# Side-chain replacements in a minibinder against an Amycolatopsis YciI family protein

The target was a YciI family protein from Amycolatopsis.

Target sequence: MFIVLIDYTAPVEEVDYLLADHAKWLDRHFGAGEFLAAGRRAPHSGCVIVTRPMPQVKLEAVLAANPIVQRRLAQFRIIEFNATRTAPELRLVNEALVV

Starting binder sequence: SSEFSEKFIEIVKGFVLNGDSEPLEKALSNPKRKSMFEKLQEIYDDFKEDGISDEEYVEYIEAFIERLDRQ

Computed backbone of the complex, before any changes:
């Protein structure tokens, strides 16, 4: 699994023009089953995304195509971890539960 | 974006969308371009499993190549 930290590097006024395109990008990757949760950090600081397991190279390509990242108004960091303990709602991503 | 990346992006798009393999084969004699293309091949099947069209896949490879070139 991955935790993605998107940090805005530009004033709120510049980022706000891209928020609709950013939401479409989120909807695409939620619809593909790649993203499990997303939320805002403190106002105007960025967002956090939780993803299911995937090739990290694919995640990097997905994040590079983010409209705010493409315009160089944000940077991202990727944290990989193995989800060996999960709430029941997240059982499908638990690596300790071999089917 | 650099002239290196712009030319390579056009070559990869021609291959993916139109099957233009000869320009790609020539471009892959460059080790940096070969390494980039191998990474794109690793993820193509995963994108296709997600229902991503070849046109949509090309958008991702443009962004990815540009970012790798900046590193």
């Amino acid at each position: 699994m991955f935790i993605v930290l998107i940090d805005y590097t530009a004033p709120v006024e510049e980022v706000d023009y891209l928020l609709a395109d950013h939401a479409k990008w989120l909807d695409r990757h939620f619809g593909a089953g790649e993203f499990l949760a997303a939320g805002r950090r403190a106002p105007h600081s960025g967002c956090v995304i939780v993803t299911r397991p995937m090739p990290q190279v694919k995640l990097e390509a997905v994040l590079a195509a983010n409209p705010i990242v493409q315009r160089r108004l944000a940077q991202f960091r990727i944290i990989e971890f193995n989800a060996t303990r999960t709430a029941p709602e997240l059982r499908l991503v638990n690596e300790a539960l071999v089917v | 974006s650099s002239e290196f990346s712009e030319k390579f992006i056009e070559i990869v798009k021609g291959f993916v969308l139109n099957g233009d393999s000869e320009p790609l084969e020539k471009a892959l004699s460059n080790p940096k371009r070969k390494s980039m293309f191998e990474k794109l091949q690793e993820i193509y099947d995963d994108f296709k499993e997600d229902g991503i069209s070849d046109e949509e896949y090309v958008e991702y490879i443009e962004a990815f190549i540009e970012r790798l070139d900046r590193q």

All structures here were computed, and every effect on binding is a prediction drawn from the modelled interface, not a measurement.

## K39W+D46Q+D50Q

This mutant was predicted to diminish binding and was set aside. In the starting binder's third helix, D46 and D50 both met target K58, D50 through a salt bridge, while K39 had no steady contact. The mutant could not be placed confidently on the target. Losing the salt bridge may have mattered, but no single replacement could be blamed.

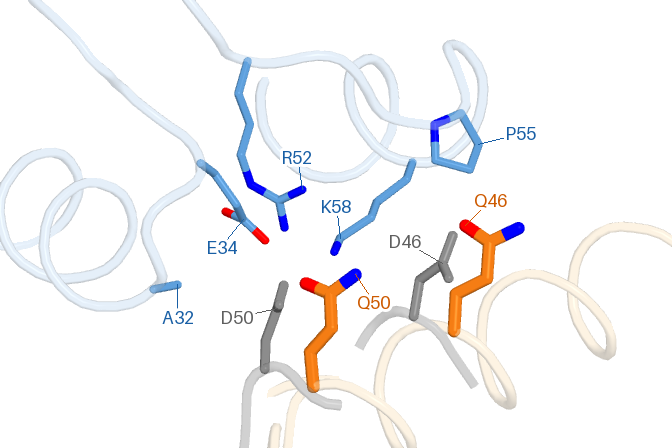
D46Q and D50Q, laid onto the earlier design's pose near target A32, E34, P55 and K58, with old side chains gray, new ones orange and target residues blue. Here and below, any dashes link polar atoms that lie close in one sampled model; a bond that most other predictions lack is treated as absent in the text.

## E59Y

Predicted binding was essentially unchanged, so the starting binder remained the parent sequence. E59, in the binder's fourth helix, had no lasting partner, whereas tyrosine packed against target A65. Other contacts came and went, and the extra packing brought no net benefit.

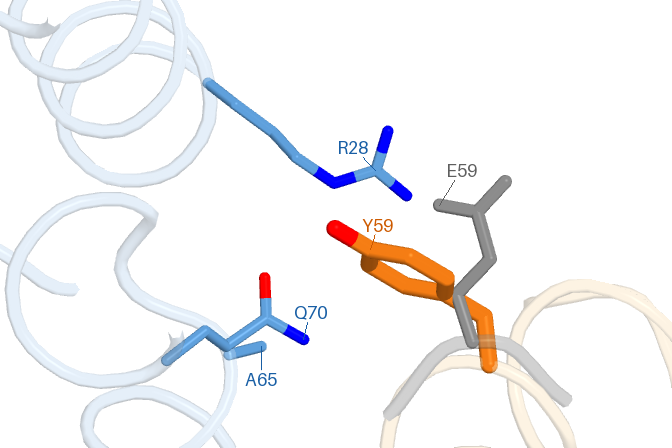
E59Y beside target R28, A65 and Q70.

## E42T+I43L+I52Y

Together these replacements gave a predicted gain, and the mutant became the parent sequence. In the third helix, T42 grazed target V57, and L43 kept isoleucine's packing on target V57 and K58 while also reaching A61. In the following loop, Y52 hydrogen-bonded to target E34, where isoleucine had made no steady contact. Better nonpolar fit and the new polar link could both have helped, but their shares were not separated.

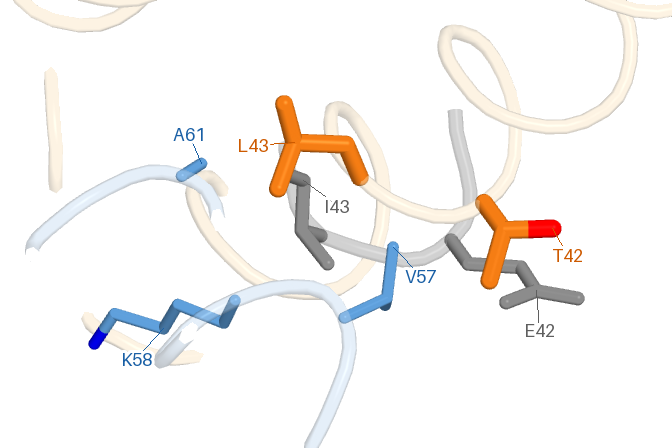
I43L and E42T against target V57, K58 and A61.

## E59M+F64M+R67M

Three methionines in the fourth helix brought a predicted loss and were not kept. Binder E59 had formed a salt bridge with target R28 in the parent sequence, which M59 could not replace. M64 packed on target V57 and A61 as phenylalanine had, and M67 retained target F76 and added A64. Binder Y60 also lost its hydrogen bond to target R28. Weaker polar anchoring or the missing aromatic ring might have been responsible.

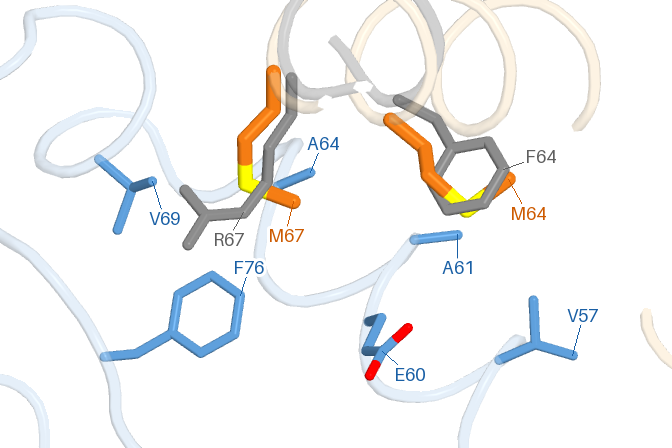
F64M and R67M near target V57, A61, A64 and F76.

## Y60K

Lysine at this fourth-helix position was predicted to diminish binding and was dropped. Binder Y60 had hydrogen-bonded to target R28 and H29 and packed on both, as well as on V62 and A65. K60 lay against target A61, V62 and A65 but made neither hydrogen bond. Its carbon chain apparently replaced only part of the ring's role, and a positive charge probably suited the neighborhood of R28 poorly.

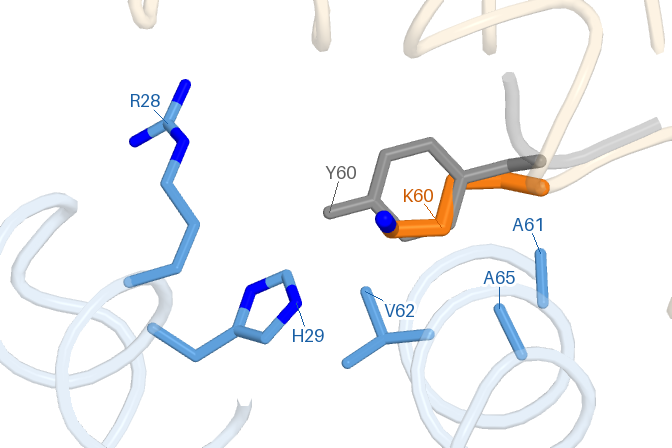
Y60K among target R28, H29, A61, V62 and A65.

## F47W

A large predicted loss ruled out this mutant. F47, in the binder's third helix, had packed on target K58, whose long aliphatic stem can support a flat ring. With tryptophan, no reliable binding pose emerged, suggesting that the larger ring system did not fit.

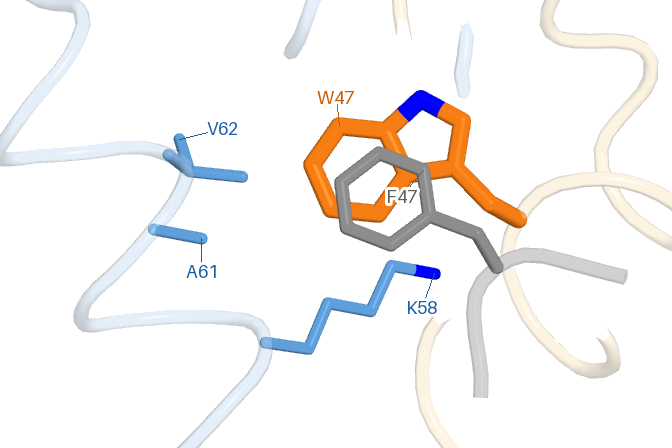
F47W near target K58, A61 and V62.

## D46S

Serine was predicted to boost binding, and this mutant became the parent sequence. Like the aspartate before it, S46 in the third helix packed on target P55, and binder T42 now settled against target V57. A small neutral side chain may have been easier to accommodate beside this nonpolar patch than a carboxylate, which is costly to strip of water.

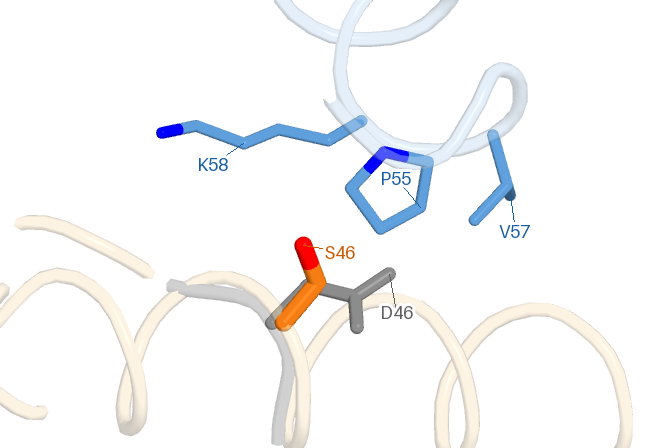
D46S beside target P55, V57 and K58.

## Y52I

Restoring the original loop residue caused a large predicted loss, so tyrosine stayed. Binder Y52 had hydrogen-bonded to target E34 and packed on K58, while the shorter isoleucine, lacking a hydroxyl, held neither. The salt bridge from binder E59 to target R28 also disappeared. This reversal suggested that Y52 had contributed to the earlier gain from E42T+I43L+I52Y.

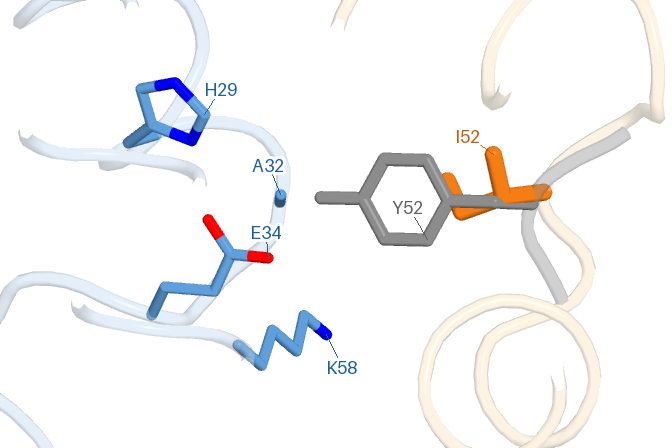
Y52I near target H29, A32, E34 and K58.

## R70A

This replacement made no appreciable difference to predicted binding and was not adopted. R70, at the end of the binder's fourth helix, had packed on target R72, bringing like charges together. Alanine removed both the repulsion and the packing, which may have offset each other or simply mattered little.

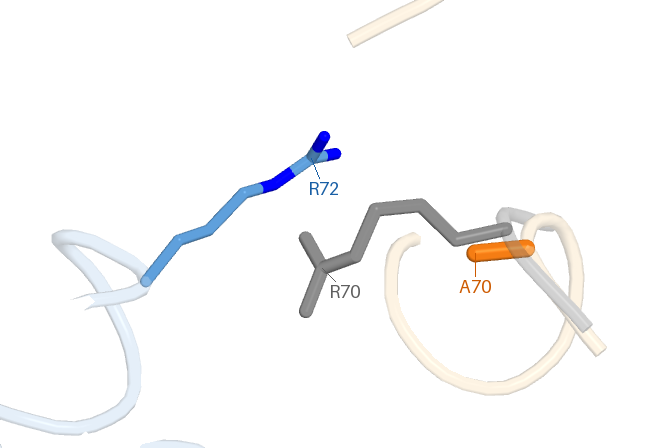
R70A opposite target R72.

## F47D

Aspartate was predicted to diminish binding sharply and was discarded. The parent sequence had rested its F47 ring on target K58, but the mutant had no dependable pose. Although an acid could in principle pair with that lysine, the position appeared to need nonpolar bulk.

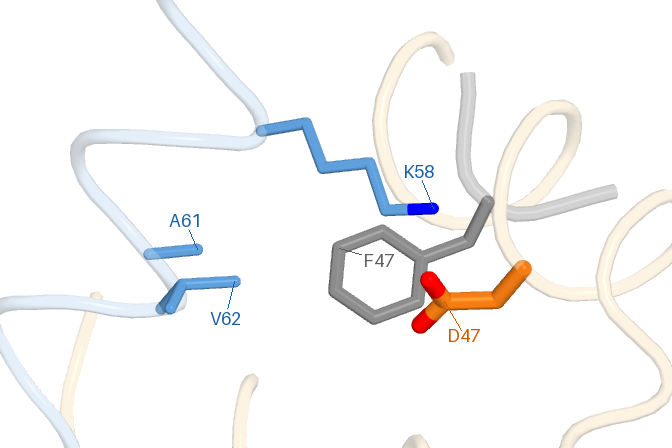
F47D near target K58, A61 and V62.

## F47M

Methionine gave a predicted loss, milder than those with tryptophan or aspartate, and F47 was retained. M47 failed to maintain the packing on target K58 or find another steady partner. Hydrophobicity alone seemed insufficient without the rigid, flat shape of phenylalanine.

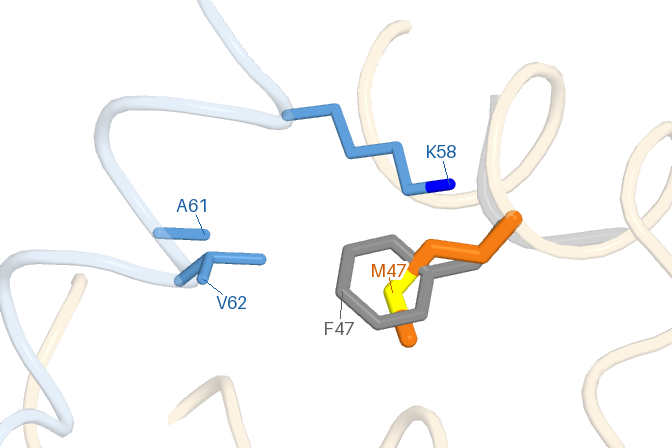
F47M alongside target K58, A61 and V62.

## A63Y

The outcome was a predicted loss, leaving the parent sequence unchanged. Binder A63, in the fourth helix, had packed on target A64, A65 and Q70. Tyrosine kept all of these and added a hydrogen bond to Q70, so the contacts did not explain the result. A bulky ring may have been awkward where the helices approached closely.

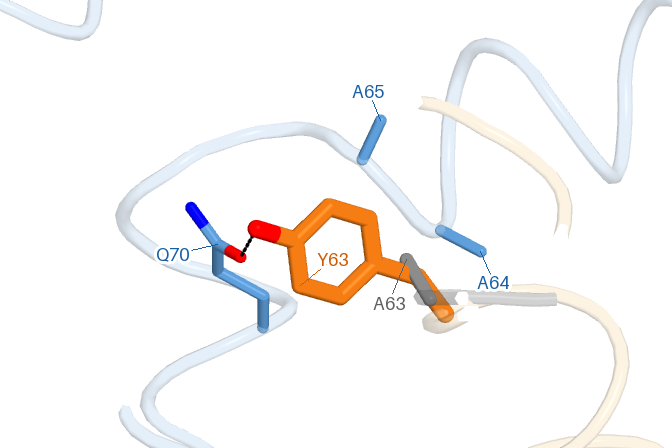
A63Y against target A64, A65 and Q70.

## R67Y

This mutant produced a large predicted gain and became the parent sequence. R67, in the binder's fourth helix, had packed on target A64 and F76. Tyrosine preserved that packing and also lay against target E60, forming a hydrogen bond with it. The site probably suited a ring that could cover nonpolar surface while presenting its hydroxyl to a polar partner.

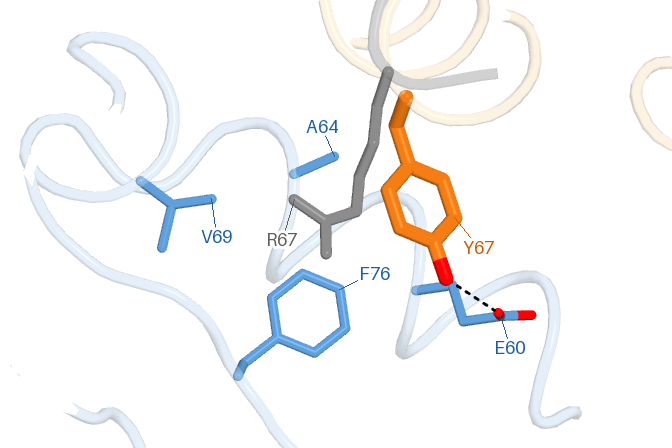
R67Y among target E60, A64, V69 and F76.

## K39E

Reversing this third-helix charge was predicted to diminish binding greatly, and lysine was kept. Binder K39 had only brushed target V57, and glutamate made no steady contact. Farther away, binder Y67 lost its hydrogen bond to target E60, and binder A63 lost its packing on target A64 and Q70. So faint a direct contact could hardly explain the effect, which may have reflected altered electrostatics or a shifted pose.

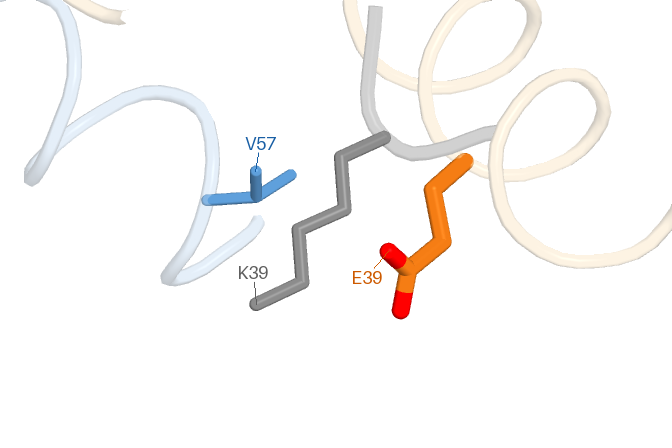
K39E near target V57.

## F64Y

Adding a hydroxyl here led to a predicted loss, and the mutant was not carried forward. F64, in the binder's fourth helix, had packed on target V57, E60 and A61. Tyrosine retained these, reached target A64 and hydrogen-bonded to E60. However, binder T42 lost target V57, and binder A63 lost target A64 and Q70. Accommodating the hydroxyl may have cost more in neighboring fit than the new bond returned.

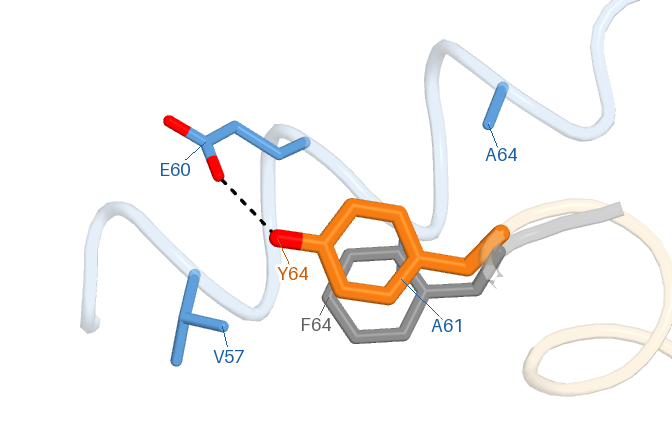
F64Y against target V57, E60, A61 and A64.

## F47Y

Even this conservative replacement gave a large predicted loss and was rejected. Y47 only skimmed target K58, on which phenylalanine had packed. Binder S46 also lost K58, and binder Y52 lost its hydrogen bond to target E34. Together with the other F47 mutants, this pointed to a site selective for both the size and the nonpolar character of a phenyl ring.

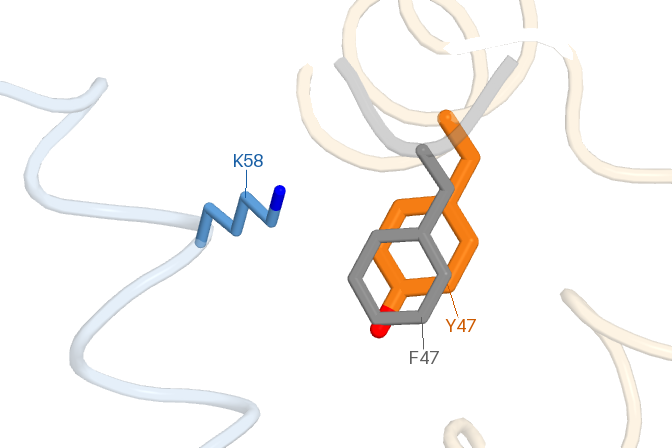
F47Y beside target K58.

## Y60K

In the parent sequence now carrying D46S and R67Y, lysine was again predicted to diminish binding and was not kept. Binder K60 packed on target V62 and A65 but gave up tyrosine's packing and hydrogen bonds with R28 and H29. The salt bridge from binder E59 to target R28 was lost too. The improvements elsewhere had apparently not made Y60 dispensable.

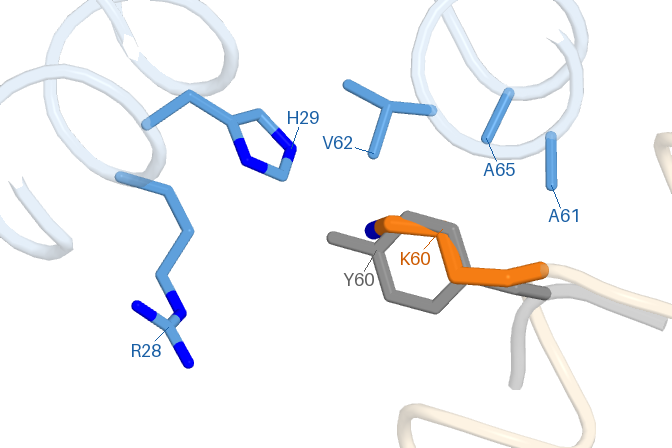
Y60K near target R28, H29, V62 and A65.

## D69N

A predicted loss followed this replacement, so D69 remained. Neither aspartate nor asparagine at this fourth-helix position steadily touched the target. Contacts shifted elsewhere, including loss of the salt bridge between binder E59 and target R28, but no direct interaction accounted for the result.

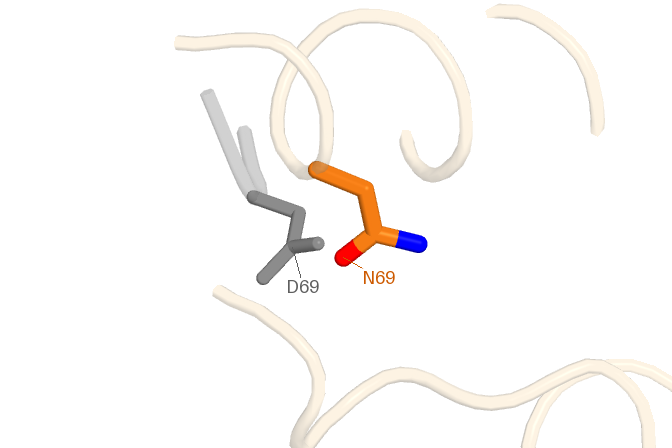
D69N, with no target residue close enough to be drawn.

## Y60W

Tryptophan was predicted to diminish binding substantially and was not adopted. Binder W60 packed on target H29, A61, V62 and A65, but lost tyrosine's packing on R28 and its hydrogen bonds to R28 and H29. Binder S46 and F47 also came away from target K58. As with lysine, packing seemed unable to make up for the missing hydrogen bonds, and the larger ring may have displaced the neighboring helix.

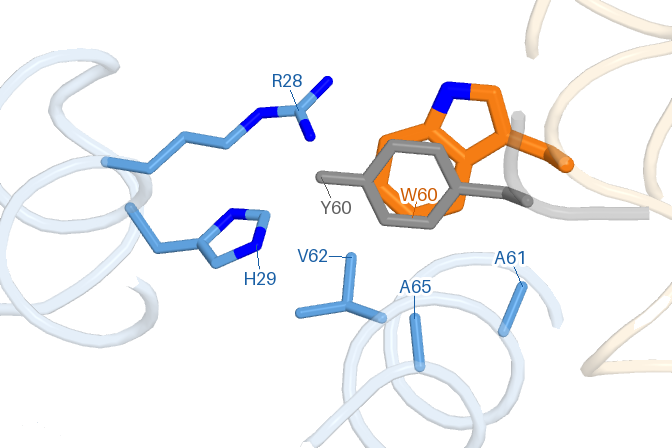
Y60W among target R28, H29, A61, V62 and A65.

## The resulting design and the target's preferences

The best design carried E42T+I43L+D46S+I52Y+R67Y. It had a confidently modelled interface and a large predicted gain over the starting binder.

Final binder sequence: SSEFSEKFIEIVKGFVLNGDSEPLEKALSNPKRKSMFEKLQTLYDSFKEDGYSDEEYVEYIEAFIEYLDRQ

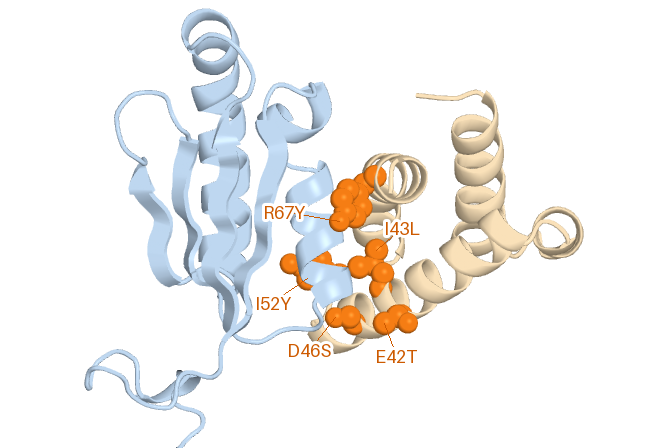
The whole final complex, with the target pale blue, the binder pale orange and side chains that differ from the start shown as orange spheres.

The predictions favored nonpolar packing along the target helix running from V57 to A65. Binder L43 covered target V57, K58 and A61, F47 rested on target K58, and F64 lay on target V57, E60 and A61. Phenylalanine was preferred over every alternative tried at binder positions 47 and 64. Small side chains were favored nearby, with serine at binder position 46 and alanine at 63.

Around that core, the predictions favored tyrosines that could both pack and hydrogen-bond: binder Y52 toward target E34, Y60 toward target R28 and H29, and Y67 toward target E60 with its ring on A64 and F76. Modelled salt bridges joined binder D50 to target K58 and binder E56 and E59 to target R28, although their individual value was not established. Binder R70 could be reduced to alanine with little predicted effect.

The predictions argued against larger side chains at binder positions 47, 60, 63 and 64, and against giving up the hydrogen bonds of Y52 or Y60. They also disfavored K39E and D69N, despite little or no direct contact at those positions. An added hydrogen bond was no guarantee of improvement: it accompanied a predicted gain at binder position 67, but predicted losses at 63 and 64.